The target was the regulatory protein RecX from unclassified Desulfobacteraceae.

Target sequence: MPENNDIDREERLYEAMQTAAWILTRRSYTAHDLKAKLLQKGIPDDLLTDVISECKRKRYINDESAAEYYFEEFKRRCYGPHYIRATMKKHGLSPEVIEKTFLKYKEQYDEMQIANYAILKKKQAFARETDLKKRREKMQRYLYSRGFCQDIIIETVKSFEGQSDSAVYRRPPRSF

Starting minibinder sequence: QSPSTREFRRKFAEFLQARAAGDPEALRIARELMRIVTNPEDKRHLREILRDLAAADDDDDDD

Here is the predicted structure of the unmutated complex.
């Protein structure tokens, strides 16, 4: 029979694994984020390495799948590539995993289209600024903060301003 | 430990692996878990999980 200290640790590890398992039912987690979540739930630091290692061994966490989750989530929320990469890095994903994900989904990401949708979602907020130079600067800062590339920002704002000078402006249909 | 508890644990491990892989089978496995769950707290958690998985599936249909 194991000693009492071994039994107590074994019981604590079992409980920690149950906590981890239910967290993991909700979505994909990176190893980094699962560790942070377990700390938040009060799991002692001395158990974390064992829990994470076991979850990896059992294939309950997969950083590649988590990277795909963040890519799709932030694409849907109209973010640019610089923001998505920064978010993945913040969640502890390696450069290799990040770039593999971008390469895999390259054909399914139209940065210009996403930037256009981001502006359209805030059309009324930009319209409140009547100074055209200030409005342009606000739109450029907004797109920059969402992580779009500089040439995309410039082209998106030019296209939007050209449409605003025309009589009719038409929103794209909801497609996602 | 009962045979139904052992079956639930095995299916639950399958579910976690499918979730981690982004496998669409996760929804089917979650429904199978719902049919065999006996613990009321686990049943409540599984209902919430099924609701979330079904909602994600429906959102794709609108786009």
């Amino acid at each position: 029979m194991p000693e009492n200290n071994d039994i107590d640790r074994e019981e604590r590890l079992y409980e920690a694994m149950q906590t981890a398992a239910w967290i993991l039912t909700r979505r994909s987690y990176t190893a980094h984020d699962l560790k942070a979540k377990l700390l938040q739930k009060g799991i002692p630091d001395d158990l974390l390495t064992d829990v994470i290692s076991e979850c990896k061994r059992k294939r309950y966490i997969n950083d590649e799948s988590a990277a795909e989750y963040y890519f799709e989530e932030f694409k849907r929320r109209c973010y640019g590539p610089h923001y998505i990469r920064a978010t993945m890095k913040k969640h502890g994903l390696s450069p290799e995993v990040i770039e593999k994900t971008f390469l895999k989904y390259k054909e399914q990401y139209d940065e210009m289209q996403i930037a256009n949708y981001a502006i359209l979602k805030k059309k009324q907020a930009f319209a409140r600024e009547t100074d055209l130079k200030k409005r342009r600067e606000k739109m450029q800062r907004y797109l920059y903060s969402r992580g779009f590339c500089q040439d995309i920002i410039i082209e998106t704002v030019k296209s939007f301003e050209g449409q605003s000078d025309s009589a009719v402006y038409r929103r794209p249909p909801r497609s996602f | 430990q009962s045979p139904s508890t052992r079956e639930f644990r095995r299916k639950f491990a399958e579910f976690l692996q499918a979730r981690a892989a982004g496998d669409p089978e996760a929804l089917r496995i979650a429904r199978e878990l719902m049919r065999i769950v006996t613990n009321p707290e686990d049943k409540r958690h599984l209902r919430e999980i099924l609701r979330d998985l079904a909602a994600a599936d429906d959102d794709d249909d609108d786009d």

All structures and binding outcomes described here were predicted by computation, and none was measured.

Trial 1 gave the binder glutamine in place of Arg9 in helix 1 and arginine in place of Glu48 in helix 3. Arg9 had grazed target Tyr14, and Glu48 had formed a salt bridge with target Arg26. The prediction for this pair was a large regression from the starting design, which was kept. The variant could not be placed reliably on the target. Setting a positive charge opposite target Arg26 plausibly turned attraction into repulsion, although the loss of binder Arg9 may also have mattered.

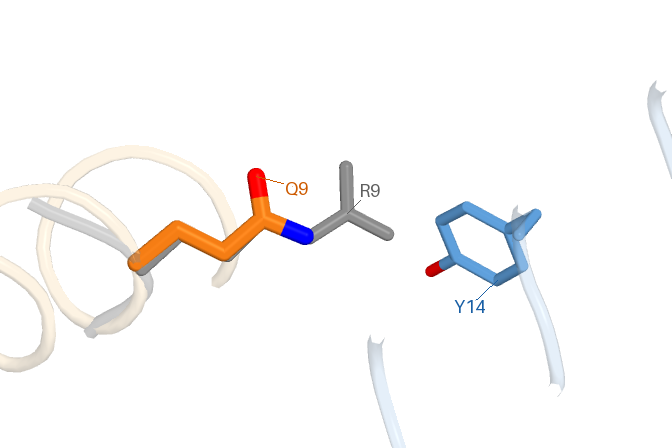
Glutamine in place of binder Arg9 is shown near target Tyr14, overlaid on the earlier design's pose, with the old side chain gray, the new one orange and the target blue. These views use one predicted model apiece and draw its polar contacts as dashes; the description keeps to bonds found in a majority of the models.

Trial 2 put leucine in place of Phe12 in helix 1 and glutamate in place of Asp52 in helix 3. Phe12 had rested against target Ala21, Trp22 and Thr25, while Asp52 had paired with target Arg26. Predicted binding went down, and the starting design stood. Glu52 preserved the salt bridge, but Leu12 only brushed target Ala21 and Thr25. Target Trp22 also lost its contact with binder Ile49 and gained one with binder Phe8. The likelier cause was that leucine could not cover the surface that the broad aromatic ring had covered.

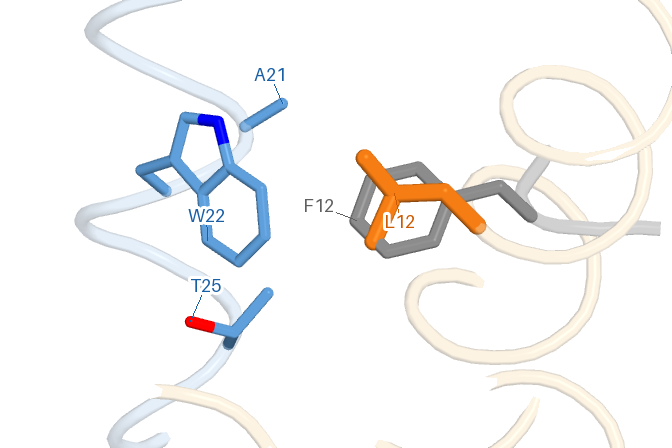
Leucine in place of binder Phe12 is shown with target Ala21, Trp22 and Thr25.

Trial 3 altered helix 3, with arginine in place of Leu46 and valine in place of Ile49. Leu46 had lightly touched target Trp22, and Ile49 had lain against target Trp22 and Thr25. These substitutions probably left the binder holding the target far less tightly, as modelled, and neither was kept. No dependable bound structure emerged. Adding a charge beside the tryptophan while shortening a nonpolar neighbor may have spoiled the packing around its ring.

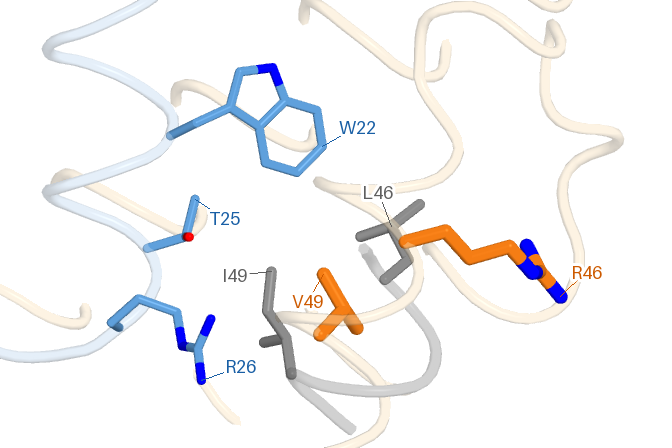
Valine in place of binder Ile49 and arginine in place of binder Leu46 are overlaid on the earlier pose, beside target Trp22, Thr25 and Arg26.

Trial 4 introduced aspartate in place of Ala13 in helix 1 and asparagine in place of Gly22 in the following loop. Ala13 had packed against target Tyr60, and Gly22 had just reached target Ser65. With these substitutions the predicted interaction was reinforced, and the variant became the best design so far. Asp13 kept the packing and added a hydrogen bond to target Tyr60, while Asn22 hydrogen-bonded to the backbone of target Ser65. Both apparently supplied polar groups that the smaller residues had lacked, though their contributions could not be separated.

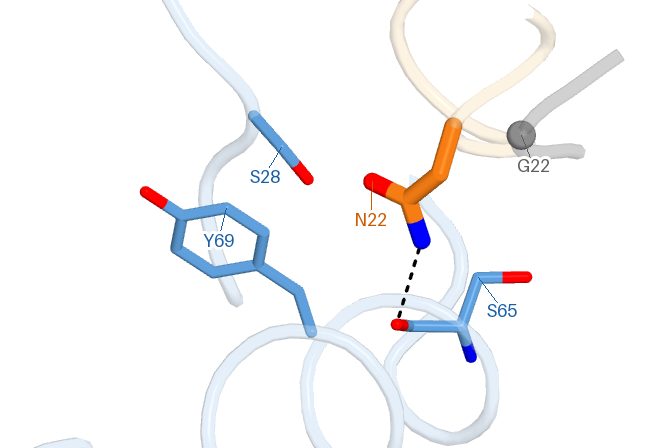
Asparagine in place of binder Gly22 is shown with target Ser28, Ser65 and Tyr69.

Trial 5 built on that design with lysine in place of Leu16 in helix 1 and asparagine in place of Asp60 in the binder's acidic tail. Leu16 had sat among target Ala21, Leu24, Thr25 and Tyr60, whereas Asp60 had no lasting partner. In short, much worse binding was expected, and both substitutions were dropped. Lys16 hydrogen-bonded to target Tyr60 but lost target Thr25, and Asn60 remained unengaged. Binder Asp13 stopped packing against the tyrosine, while binder Arg19 settled against target Thr25. The cost of burying a charge in a largely nonpolar pocket probably outweighed the new hydrogen bond.

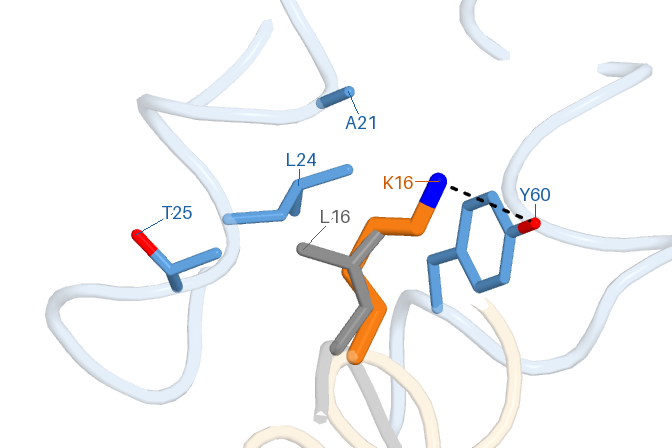
Lysine in place of binder Leu16 is shown among target Ala21, Leu24, Thr25 and Tyr60.

Trial 6 put proline in place of Arg10 in helix 1 and isoleucine in place of Ala26 in helix 2. Neither original residue had touched the target consistently. Given these substitutions, the binder was predicted to bind better, and both were carried forward in the new best design so far. The new residues made no stable target contacts either, but binder Phe8 now leaned on target Trp22, and binder Arg19 on target Arg26 and Ser28. A small adjustment of the helices may have been responsible. Direct contacts did not explain the gain, and proline ordinarily destabilizes a helix.

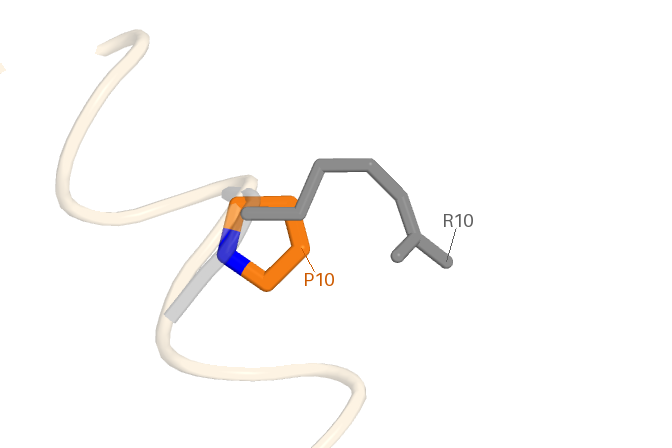
Proline in place of binder Arg10 is shown, with no target residue near enough to draw.

Trial 7 used arginine in place of Glu7 in helix 1 and alanine in place of Asp58 in the tail, two binder positions without a regular target partner. The prediction was essentially no change from the best design so far, which was retained. Neither new residue engaged the target, and a hydrogen bond between binder His45 and target Arg26 disappeared. The changes in charge were presumably tolerated because they lay outside the contact surface.

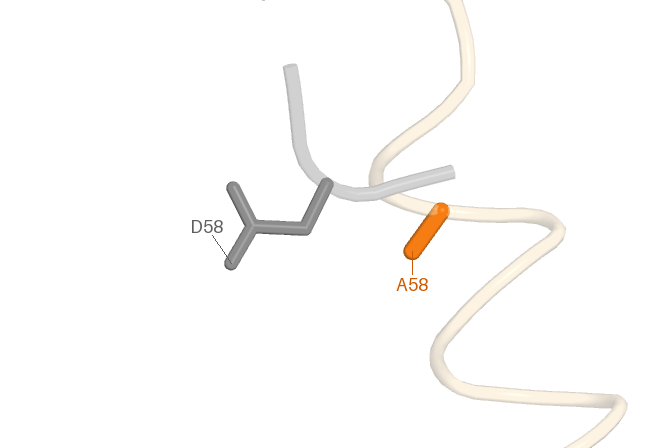
Alanine in place of binder Asp58 is shown with the old binder overlaid on the new pose and no target residue within drawing range.

Trial 8 made two substitutions in helix 1, isoleucine in place of Leu16 and valine in place of Ala20. Leu16 had filled the pocket formed by target Ala21, Leu24, Thr25 and Tyr60, and Ala20 had fitted against target Tyr60 and Ile61. Computed binding went down, so the pair was discarded. Both new residues kept those partners, Val20 also reached target Asn62, and binder Asp13 gained a salt bridge with target Lys58. However, binder Phe8 and Gln17 lost their packing against target Trp22 and Tyr60, respectively, and binder His45 lost its hydrogen bond to target Thr25. Isoleucine and valine both branch next to the backbone, and that bulk may have nudged the helix out of its close fit.

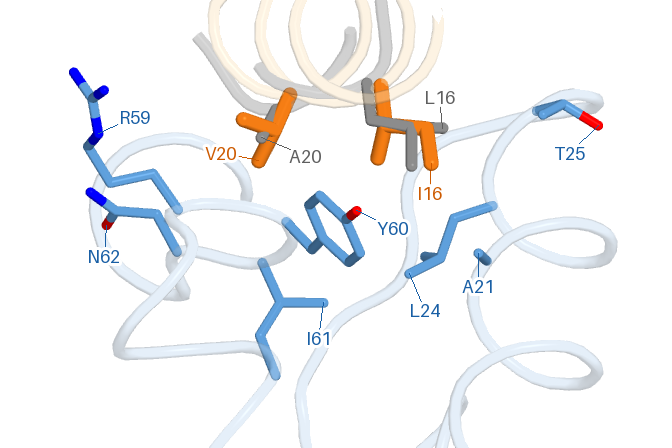
Isoleucine in place of binder Leu16 and valine in place of binder Ala20 are shown with target Ala21, Leu24, Thr25, Arg59, Tyr60, Ile61 and Asn62.

Trial 9 changed the tail, with tyrosine in place of Asp59 and leucine in place of Asp63. Asp59 had formed a salt bridge with target Arg76, and Asp63 had formed one with target Arg77 while touching target Tyr79. By prediction, the substitutions probably left the binder bound about as tightly, and they were not adopted. Tyr59 lay against target Arg76, and Leu63 only skimmed target Arg77 and Lys121. The lost salt bridges seemed to have been worth little, as is common for exposed charges on a flexible segment.

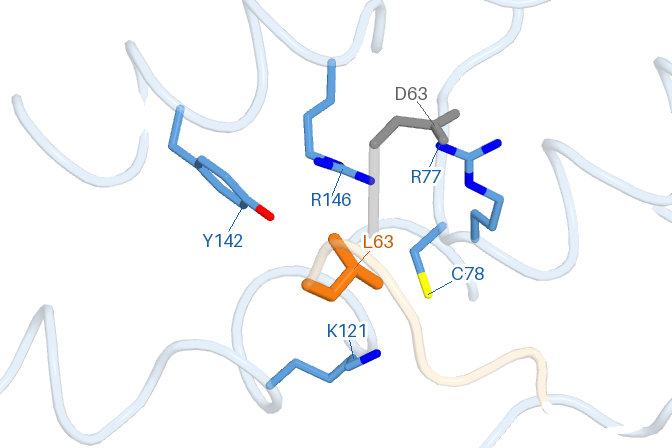
Leucine in place of binder Asp63 is shown with target Arg77, Cys78, Lys121, Tyr142 and Arg146, with the old binder overlaid on the new pose.

Trial 10 combined leucine in place of Phe12 with histidine in place of Asp58. The phenylalanine had spanned target Ala21, Trp22 and Thr25, and the tail aspartate had made no lasting contact. Owing to this pair, the modelled interaction was severely undermined, and the best design so far stood. Leu12 packed only against target Ala21, and His58 found no partner. Binder Gln17 came off target Tyr60, although binder Arg19 gained a hydrogen bond to the backbone of target Leu24. Together with trial 2, this pointed to the missing aromatic ring, though that substitution was never tested alone.

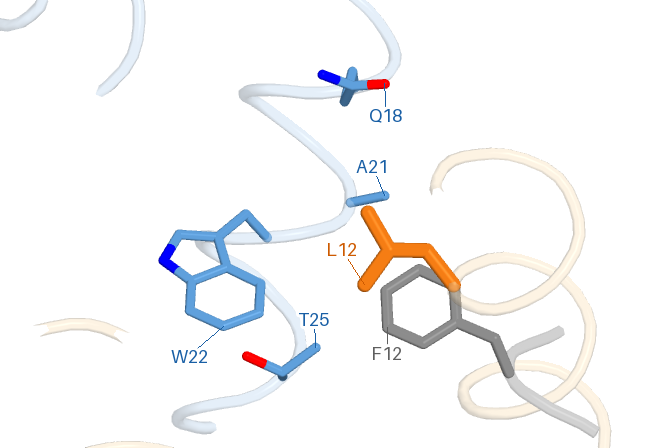
Leucine in place of binder Phe12 is shown with target Gln18, Ala21, Trp22 and Thr25.

Trial 11 put isoleucine in place of Phe15 and glutamine in place of Arg19, both in helix 1. Phe15 had rested on target Thr25, while Arg19 had hydrogen-bonded to that residue's backbone and stretched along target Thr25 through Ser28. Put briefly, the forecast was much worse binding, and the variant was set aside. Ile15 lost hold of the target, and Gln19 retained only target Arg27. The binder shifted, with its Phe12 leaving target Ala21 and Trp22 and its Phe8 moving from target Trp22 to Tyr14, Met17 and Gln18. One or both of the original large side chains had probably held the helix in register.

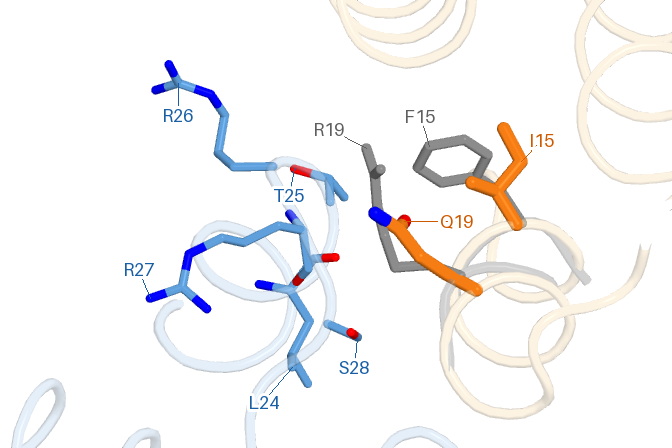
Glutamine in place of binder Arg19 and isoleucine in place of binder Phe15 are shown with target Leu24, Thr25, Arg26, Arg27 and Ser28.

Trial 12 introduced arginine in place of Phe15, which had contacted target Thr25, and glutamine in place of Asp63, which had engaged target Arg77 and Tyr79. With these substitutions the binder was expected to bind far worse, and neither was retained. Its position on the target was too uncertain for contacts to be assigned. Since binder Asp63 had been replaced without evident cost in trial 9, exchanging the nonpolar ring at position 15 for a charged chain was the more probable cause.

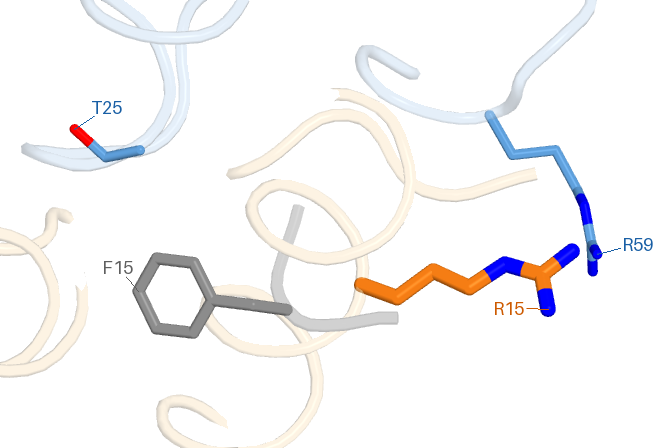
Arginine in place of binder Phe15 is overlaid on the earlier pose, near target Thr25 and Arg59.

Trial 13 used tyrosine in place of Leu16 and isoleucine in place of Leu46. Leu16 had nestled among target Ala21, Leu24, Thr25 and Tyr60, and Leu46 had packed against target Trp22. The computed result was a steep regression from the best design so far, which stayed unchanged. No trustworthy arrangement of the complex was found. Tyrosine may have been too large for the pocket, which, with the lysine and isoleucine variants, suggested a preference for leucine's size, shape and nonpolar character. A contribution from binder position 46 could not be excluded.

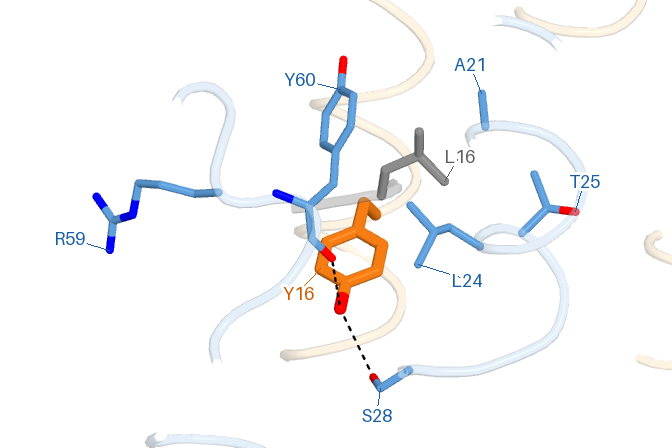
Tyrosine in place of binder Leu16 is shown with target Ala21, Leu24, Thr25, Ser28, Arg59 and Tyr60.

Trial 14 put glutamate in place of both Asp13 and Arg19. Asp13 had packed against and hydrogen-bonded to target Tyr60, and Arg19 had run along target Thr25 through Ser28. Predicted binding fell sharply, and the variant was dropped. The binder adopted a different pose, with Glu13 packed against and hydrogen-bonded to target Tyr144 and Glu19 in a salt bridge with target Lys90. Like the glutamine of trial 11, glutamate lacked arginine's reach, and it could not donate a hydrogen bond to the backbone of target Thr25. That may have released the original site, although lengthening binder residue 13 could have contributed.

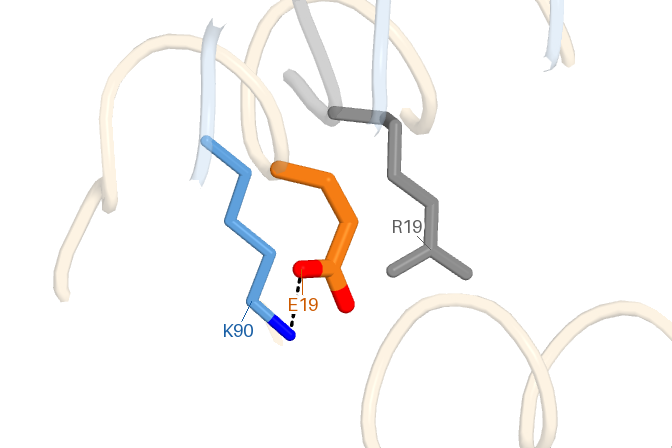
Glutamate in place of binder Arg19 is shown with target Lys90, with the old binder overlaid on the new pose.

Trial 15 introduced arginine in place of Asp13 and glycine in place of Asn22. The outgoing residues had hydrogen-bonded to target Tyr60 and the backbone of target Ser65, respectively. As modelled, the pair probably left the binder attached much less tightly, and it was not kept. Arg13 packed against target Tyr60 and Lys58, bringing its positive charge close to that of the lysine, while Gly22 made no stable contact. Binder Arg19 lost target Ser28, and binder His45 lost its hydrogen bond to target Thr25 and its packing against target Arg26. Charge repulsion and the missing loop hydrogen bond were both plausible causes.

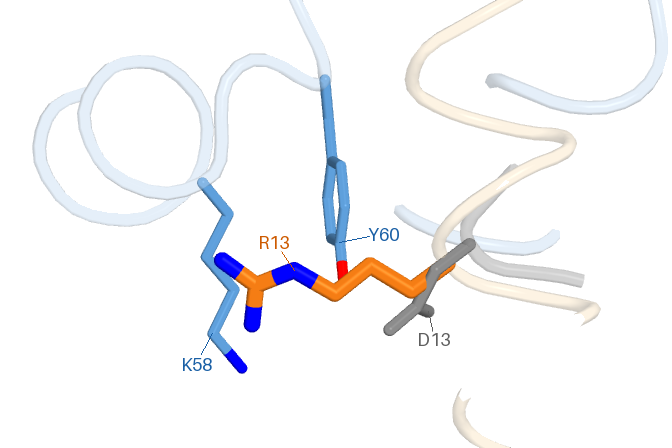
Arginine in place of binder Asp13 is shown with target Lys58 and Tyr60.

Trial 16 put lysine in place of Ala20 in helix 1 and proline in place of Ala56 in helix 3. Ala20 had sat against target Tyr60 and Ile61, and Ala56 had no consistent target contact. Because of these substitutions the predicted interaction was badly undermined, and neither was carried forward. The binder had no well-defined placement. Lysine was probably too bulky for a site where even valine had accompanied a decline, and proline may also have disturbed helix 3.

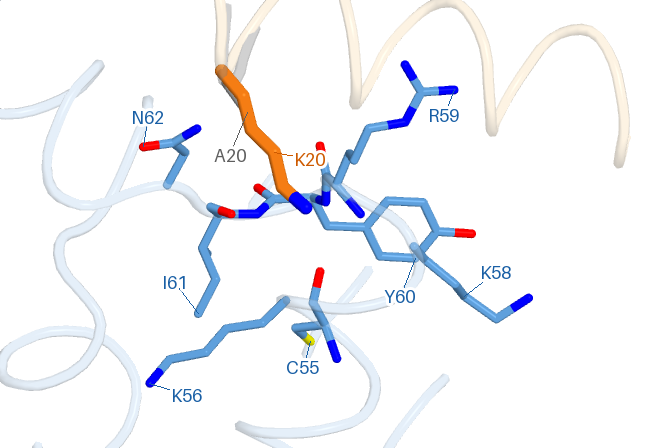
Lysine in place of binder Ala20 is overlaid on the earlier pose, among target Cys55, Lys56, Lys58, Arg59, Tyr60, Ile61 and Asn62.

The best design overall came from trial 6. It carried proline in place of Arg10, aspartate in place of Ala13, asparagine in place of Gly22 and isoleucine in place of Ala26. It was predicted to bind far better than the starting design, and its interface was modelled with confidence.

Final binder sequence: QSPSTREFRPKFDEFLQARAANDPEILRIARELMRIVTNPEDKRHLREILRDLAAADDDDDDD

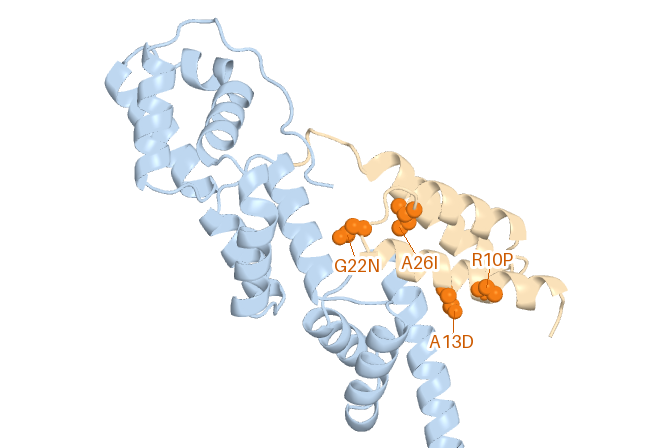
The whole final complex is shown with the target pale blue, the binder pale orange and the side chains that differ from the start as orange spheres.

Against this target, the predictions favored a closely fitted helix 1. Its preferred side chains were aromatic rings at binder positions 12 and 15 over the patch of target Ala21, Trp22 and Thr25, leucine at 16 in the pocket beside target Leu24 and Tyr60, a long arginine at 19 along target Thr25 through Ser28, and a small alanine at 20 against target Tyr60 and Ile61. Binder Asp13 and Asn22 were favored as a pair, offering hydrogen bonds to target Tyr60 and Ser65. Binder Pro10 and Ile26 were also favored together, apparently through an indirect effect. In helix 3, the paired substitutions suggested keeping nonpolar Leu46 and Ile49 beside target Trp22 and Thr25, and acidic Glu48 opposite target Arg26.

The predictions disfavored variants that removed the rings at binder positions 12 or 15, shortened residue 19, enlarged residue 20, or altered the shape or charge of residue 16. They also argued against charged side chains on the nonpolar patch and new positive charges facing target Arg26 or Lys58. Binder position 7 and tail positions 58, 59 and 63 appeared more tolerant, accepting substitutions with little change in predicted binding.